Side-chain changes in an antibody Fv against a DUF3108 protein

The target was a DUF3108 domain-containing protein from Flavobacteriaceae.

Target sequence: MKLITTFLFLIFSAALYSQLDQLDGEYYLEMGNKETKLIEYTLTLHKNGTFYFHSYEHQIKGIPSKIHTYGKGRWSLKDKVVSFFTNKGQDFDERYTLDFYKTKARFITKHPRDKSGRIIKTRLKFFESEIFWIKGIELFKK

Starting Fv, with each chain numbered sequentially: VH: QVQLVQSGAEVKKPGASVKVSCKAFGYTFTHYNMHWVRQAPGQGLEWVGWISPKEDKANYAQKFQGRVTMTRDTSISTAYMELSRLRSDDTAVYYCARAFGNLSTLDIWGQGTMVTVSS VL: DIQMTQSPSSVSASVGDRVTIACRASESVDNFLNWYQQRPGKAPQLLIYAANRLFSGVPSRFSGSGSGTDFTLTINSLQPEDFATYYCQQTFSLPHTFGGGTKLEIK

A model of the two together, with the target as the first chain:
Amino acid sequence: MKLITTFLFLIFSAALYSQLDQLDGEYYLEMGNKETKLIEYTLTLHKNGTFYFHSYEHQIKGIPSKIHTYGKGRWSLKDKVVSFFTNKGQDFDERYTLDFYKTKARFITKHPRDKSGRIIKTRLKFFESEIFWIKGIELFKK
Amino acid sequence: QVQLVQSGAEVKKPGASVKVSCKAFGYTFTHYNMHWVRQAPGQGLEWVGWISPKEDKANYAQKFQGRVTMTRDTSISTAYMELSRLRSDDTAVYYCARAFGNLSTLDIWGQGTMVTVSS
Amino acid sequence: DIQMTQSPSSVSASVGDRVTIACRASESVDNFLNWYQQRPGKAPQLLIYAANRLFSGVPSRFSGSGSGTDFTLTINSLQPEDFATYYCQQTFSLPHTFGGGTKLEIK
Repeated sequence: MKLITTFLFLIFSAALYSQLDQLDGEYYLEMGNKETKLIEYTLTLHKNGTFYFHSYEHQIKGIPSKIHTYGKGRWSLKDKVVSFFTNKGQDFDERYTLDFYKTKARFITKHPRDKSGRIIKTRLKFFESEIFWIKGIELFKK
Repeated sequence: QVQLVQSGAEVKKPGASVKVSCKAFGYTFTHYNMHWVRQAPGQGLEWVGWISPKEDKANYAQKFQGRVTMTRDTSISTAYMELSRLRSDDTAVYYCARAFGNLSTLDIWGQGTMVTVSS
Repeated sequence: DIQMTQSPSSVSASVGDRVTIACRASESVDNFLNWYQQRPGKAPQLLIYAANRLFSGVPSRFSGSGSGTDFTLTINSLQPEDFATYYCQQTFSLPHTFGGGTKLEIK
């Protein structure tokens, strides 16, 4: 009796763990092109619960032509929602200026049991942020 | 509260210069480009240029190159646009606007400064 | 320079109507397209950025679509406060150019 219950719990736990193993890593979005205007967003989620965000803009003929903007802090996962947190004493300086407080993204990936031929790219879709240009973007896992 | 407050209306004669100020409140002035956009009476919006307050460097639309100068004073969070050799067709409302993010999206606008050029 | 052409230049409509406003670029601007609303005597206000993203606090009856050269602003179920002039702006290539505007008038 207990052996069957323990086995089912382990299978359920393994499926959950497999989904979480897909979460950490680097997520990316590119807009525009190198000849005119290029924007690159990179978000790195570390297993230890930290994140780094990098926005790169290259505006040809711009002055300055290249702009870098950064954010960092911690993240957590609940029910496929990634929440971002910042600490005013630690996460901000001259370089790290973006405040991800109250930023949320949905983690979207193909479920391990989904046997359809559907293509579902692993990604984060932002649906809440006080940084208005973050809201609504999708960053794709590399 | 994030806002931009501009200097008052100006009346100028042709050939003169005008300098419009734009003071920023409620955000870190040097973290965002400041754009200038004008609107002649009854007409549409026309982009004049931008300044990077951090770098103290400006981009101008070609139409204004040689007549416009954009500057700033970071100690008082204020941007300036000066337009020289004024003509009657420079009569317009001049807006400052903050660009937020790398999309150059103008999310906060000043109230506008009317500049009238008449003989 | 990239030229932005808006059509129509004006439109008359009633409260509750659905209105579409077009914006066409002379060459591709990717998704670098903003929409602004300007009420009489007021500064412009941001409505839509990146072609189809709704700015914070803007009612959901506003929507944007398109990419490349052809863009549309749609207003569903017009309200009295929506009677204004609407401008598109490209921010892909310098100089950042505006469309000529579309004046939305009450019928």

All structures and binding effects here are model predictions, and experiments might show otherwise.

1. Light L94N was predicted to destabilize the complex greatly relative to the starting design, which remained the template. In CDR-L3, light Leu94 had packed against target Gln59 and Lys61, whereas asparagine only grazed them. Both target side chains have hydrocarbon stems beneath their polar tips, and these probably suited leucine better than a small amide.

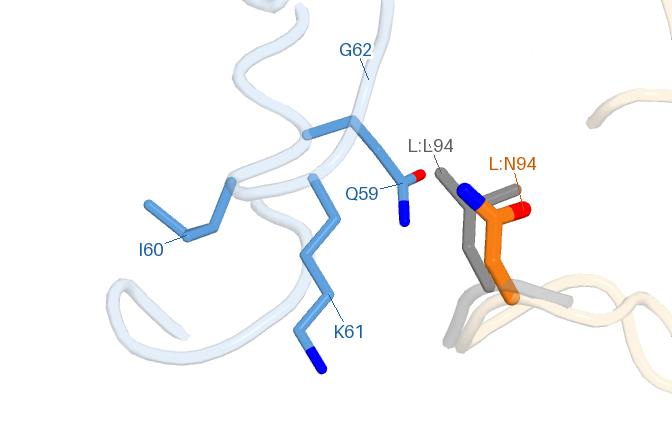
Light L94N beside target Gln59 and Lys61, with the old side chain gray, the new one orange and target residues blue. These views use one predicted model apiece and draw its polar contacts as dashes; only those that persist from model to model count as bonds in the text.

2. Heavy N59F and light R53Y together were predicted to destabilize the complex, and neither was kept. In CDR-H2, heavy Asn59 had packed against target Gly62 and Ile63 and hydrogen-bonded to the Ile63 backbone. Phenylalanine could not form that bond and made little contact. In CDR-L2, light Tyr53 kept the arginine's contact with target Ile137 and added Gly136. The lost hydrogen bond was a plausible cause, although neither change was tested alone.

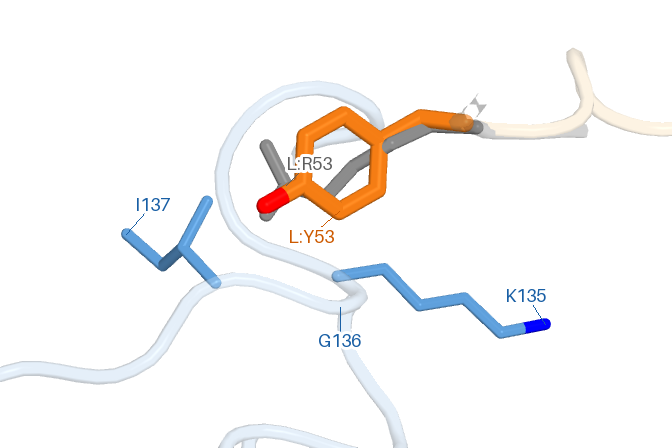
Light R53Y beside target Lys135, Gly136 and Ile137.

3. Light S93Y left the predicted stability about the same. Light Ser93 in CDR-L3 had only brushed target Thr36 and Gln59. Tyrosine rested against Thr36, and neighboring light Phe92 gained contact with target Gly32. The larger side chain was accommodated without evident benefit, so the template stood.

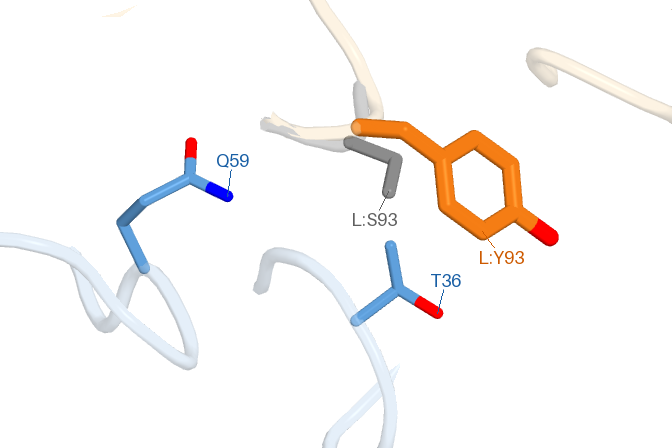
Light S93Y near target Thr36 and Gln59.

4. Pairing light T91M with light S93T had little effect on predicted stability, and the template was retained. Light residue 91 in CDR-L3 bonded to target Lys37 through its backbone, an interaction that methionine preserved. Light Thr93, like serine, hardly engaged the target. Nearby, light His96 gained a hydrogen bond to target Gln59, and heavy Asn102 switched its backbone bond from target Lys37 to Glu57.

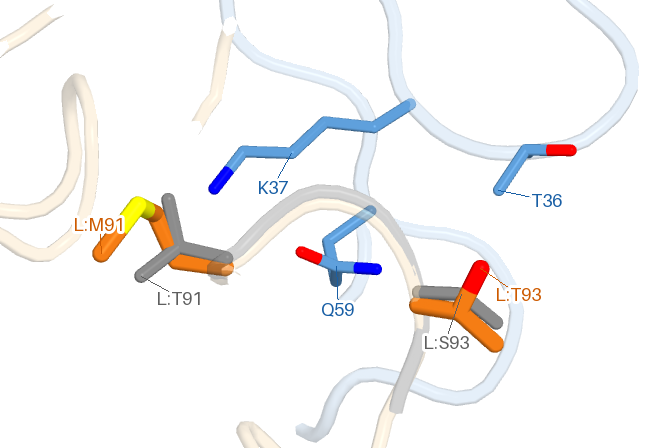
Light T91M and S93T with target Thr36, Lys37 and Gln59.

5. The design carrying light F32L and light F92Y was predicted to destabilize the complex severely and was set aside. In CDR-L1, light Phe32 had lain against target Met31, Gly32, Lys37 and Ile39, and leucine lost the glycine contact. In CDR-L3, light Tyr92 kept the phenylalanine's interactions, reached target Gly32 and hydrogen-bonded to target Asn33. This suggested that new polar contacts could not replace the broad, flat ring at light position 32, though F32L was never tested alone.

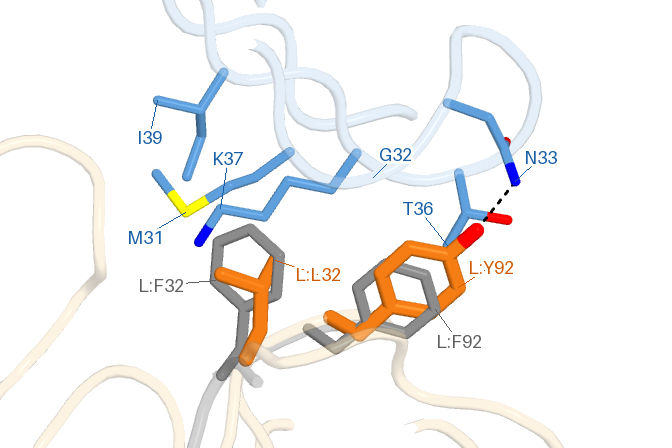
Light F32L and F92Y among target Met31, Gly32, Asn33, Thr36, Lys37 and Ile39.

6. Heavy F100Q combined with light F92Y was predicted to be roughly neutral, leaving the template in place. In CDR-H3, glutamine preserved the packing against target Phe132 and Trp133 but lost Ile131. Light Tyr92 again bonded to target Asn33. Unless the two changes offset each other, heavy position 100 did not need an aromatic ring, and light F32L was the likelier source of the penalty in design 5.

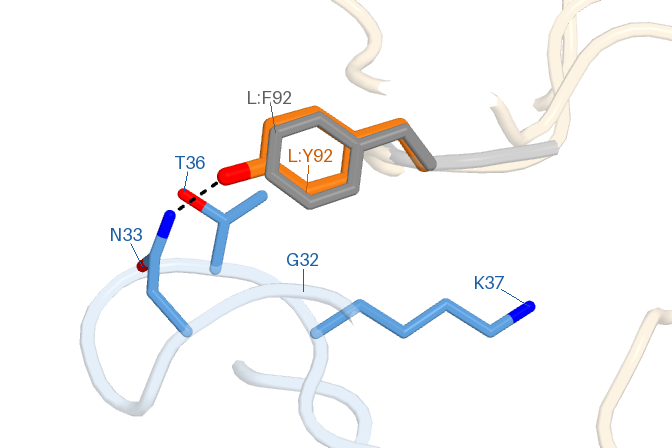
Light F92Y beside target Gly32, Asn33, Thr36 and Lys37.

7. For light L94E, a large destabilization was predicted, and the template kept its leucine. The complex could not be modelled with confidence, so the glutamate's contacts were unknown. An acid might have been expected to pair with target Lys61, but the results for both glutamate and asparagine implied that nonpolar packing against target Gln59 and Lys61 mattered more.

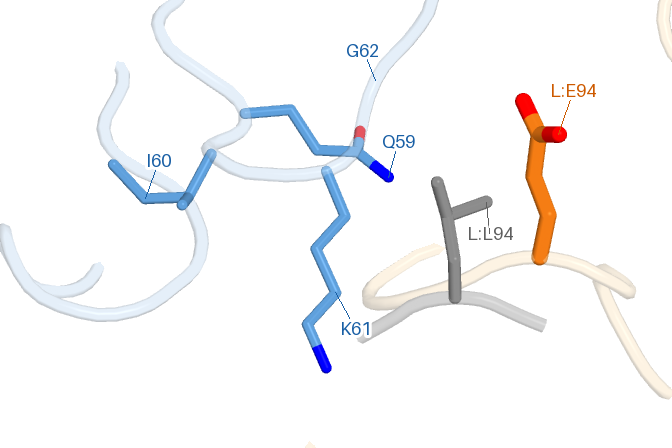
Light L94E near target Gln59, Ile60, Lys61 and Gly62.

8. Light F55W with light T91W was predicted to destabilize the complex greatly, and both were dropped. In the template, light Phe55 of CDR-L2 packed against target Phe132, and the light Thr91 backbone bonded to target Lys37. No reliable binding arrangement emerged for the variant. Either bulky indole may have crowded the interface, but the effect could not be assigned to one of them.

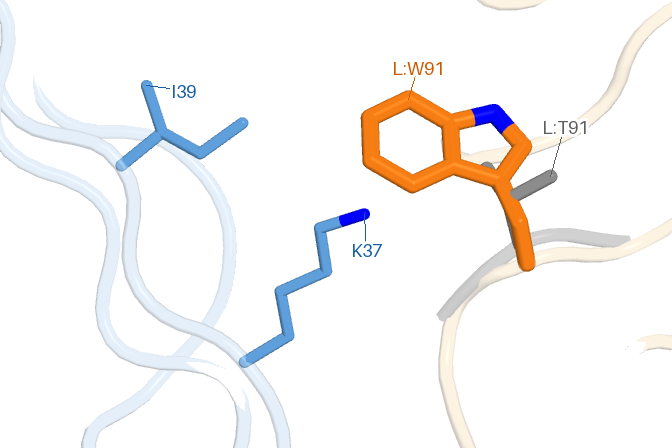
Light T91W, superimposed on the template's pose, near target Lys37 and Ile39.

9. Light H96Y was predicted to stabilize the complex, and this design became the template. Light His96 in CDR-L3 had scarcely reached target Gln59, whereas the longer tyrosine both packed against it and hydrogen-bonded to it. Histidine had bonded to the same residue in designs 4 to 6 without an overall gain, so the advantage may have come from combining the bond with ring packing.

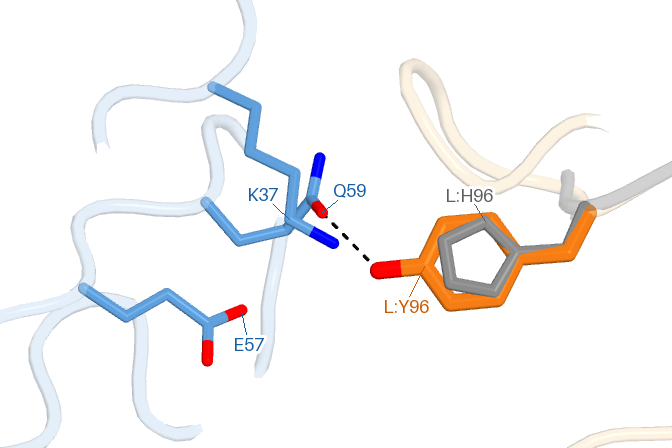
Light H96Y with target Lys37, Glu57 and Gln59.

10. With heavy G101L, predicted stability stayed close to that of the new template. Heavy Gly101 in CDR-H3 had made only glancing contact with target Trp133. Leucine reached target Thr69, while heavy Lys57 lost its packing against target Pro64. There was evidently room for a side chain but no net advantage, and glycine was retained.

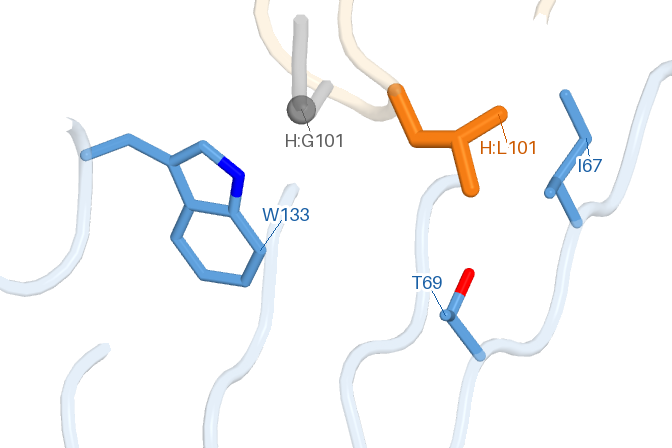
Heavy G101L near target Ile67, Thr69 and Trp133.

11. Heavy F100P was predicted to stabilize the complex and joined light H96Y in the template. Proline packed against target Phe132 and Trp133, as phenylalanine had. The differences lay elsewhere: heavy Asn102 and Leu103 both gained contact with Trp133, while Asn102 gave up its backbone bond to target Lys37 and its packing against Ile39. Proline restricts backbone rotation and may have favored a CDR-H3 shape that fitted around the target tryptophan.

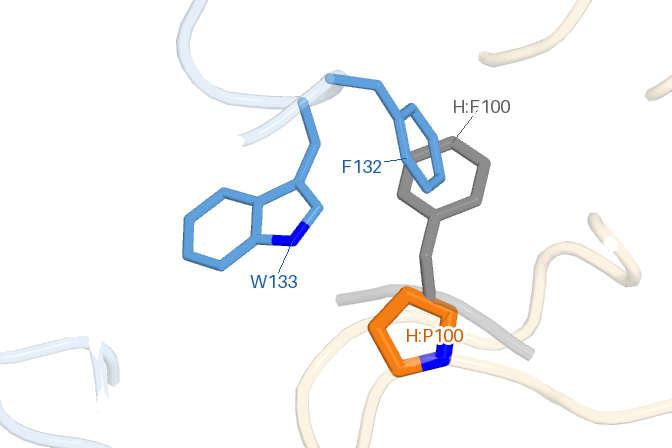
Heavy F100P beside target Phe132 and Trp133.

12. Light D30Q made no appreciable difference to predicted stability and was not carried forward. Glutamine packed against target Gly32, which the template's aspartate only skimmed. Neither the extra reach nor the removal of a negative charge seemed to matter much at this CDR-L1 position.

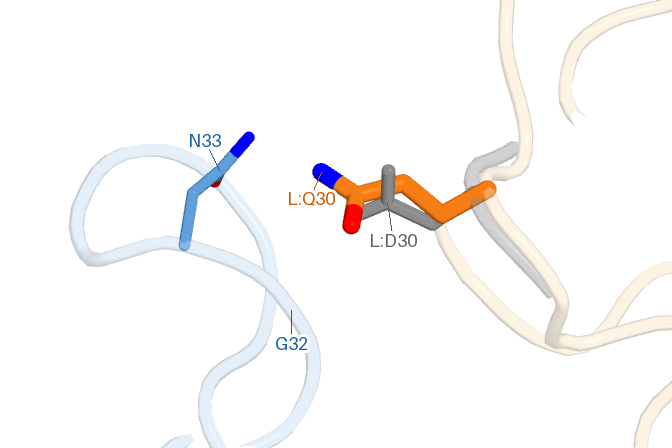
Light D30Q beside target Gly32 and Asn33.

13. The change heavy P100M was predicted to destabilize the complex, so proline stayed. Methionine still contacted target Phe132 and Trp133, but heavy Asn102 and Leu103 lost their packing against Trp133, and Asn102 returned to target Lys37 and Ile39. This reversal supported the inference that proline acted through loop shape, since all four residues tried at this position touched the same two target rings.

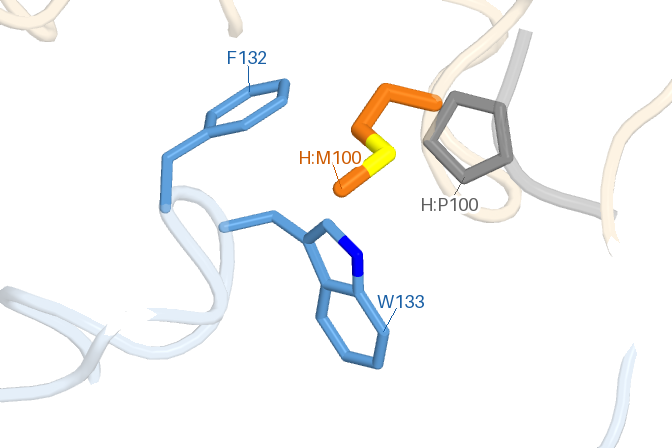
Heavy P100M beside target Phe132 and Trp133.

14. Together, heavy S52Y and heavy P53L were predicted to stabilize the complex, and both were kept. In CDR-H2, heavy Ser52 had made minimal contact with target Pro64. Tyrosine packed against both Pro64 and Ile67, while heavy Glu55 lost its contact with Pro64. Heavy residue 53 had no consistent target contact as either proline or leucine. An aromatic ring covering a nonpolar patch was the simplest explanation, but removing the proline might also have helped by reshaping the loop.

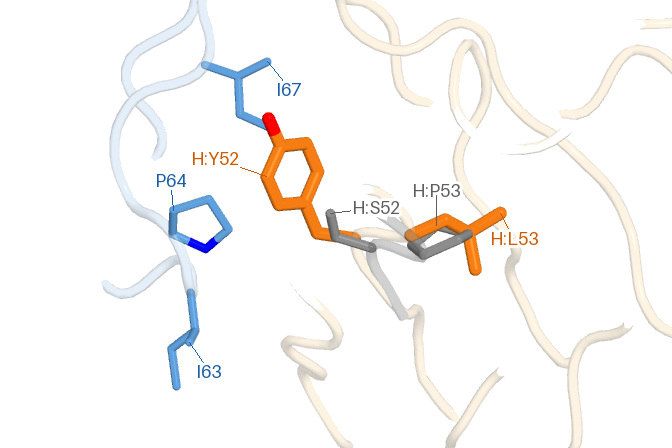
Heavy S52Y and P53L with target Ile63, Pro64 and Ile67.

Design 14 was the best overall, carrying light H96Y and heavy S52Y, P53L and F100P. Its interface was modelled with confidence, and its complex was predicted to be far more stable than the starting one.

Final Fv: VH: QVQLVQSGAEVKKPGASVKVSCKAFGYTFTHYNMHWVRQAPGQGLEWVGWIYLKEDKANYAQKFQGRVTMTRDTSISTAYMELSRLRSDDTAVYYCARAPGNLSTLDIWGQGTMVTVSS VL: DIQMTQSPSSVSASVGDRVTIACRASESVDNFLNWYQQRPGKAPQLLIYAANRLFSGVPSRFSGSGSGTDFTLTINSLQPEDFATYYCQQTFSLPYTFGGGTKLEIK

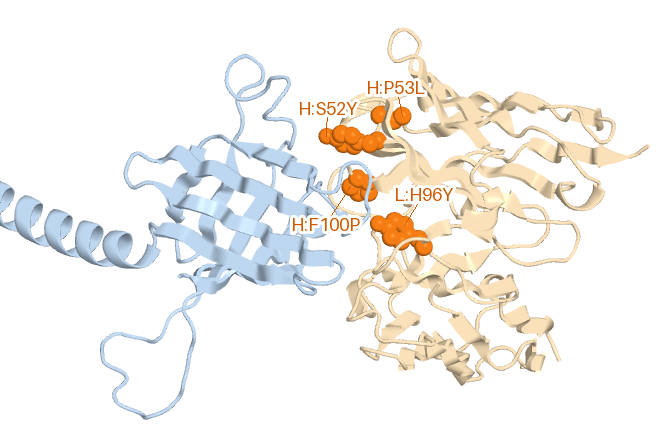
The whole final complex, with the target pale blue, the binder pale orange and side chains that differ from the start as orange spheres.

Against this target, the predictions favored nonpolar packing supported by a few hydrogen bonds. On the light chain, this meant leucine at 94 and tyrosine at 96 around target Gln59, and probably an aromatic ring at 32 over target Met31, Gly32, Lys37 and Ile39. Light Phe92 packed against target Thr36 and Lys37, while light Tyr49 and Phe55 met target Phe132. On the heavy chain, proline was preferred at 100, with Asn102 and Leu103 joining it against target Trp133. Heavy Tyr52, tested only alongside Leu53, covered target Pro64 and Ile67, and heavy Asn59 supplied an amide for bonding to the target Ile63 backbone.

The predictions disfavored asparagine or glutamate at light 94 and methionine in place of heavy Pro100. They also disfavored the pairs that put leucine at light 32, aromatic rings at heavy 59 and light 53, or tryptophans at light 55 and 91. Larger side chains at light 30, light 93 and heavy 101 were tolerated, but their added contacts brought no clear gain in predicted stability.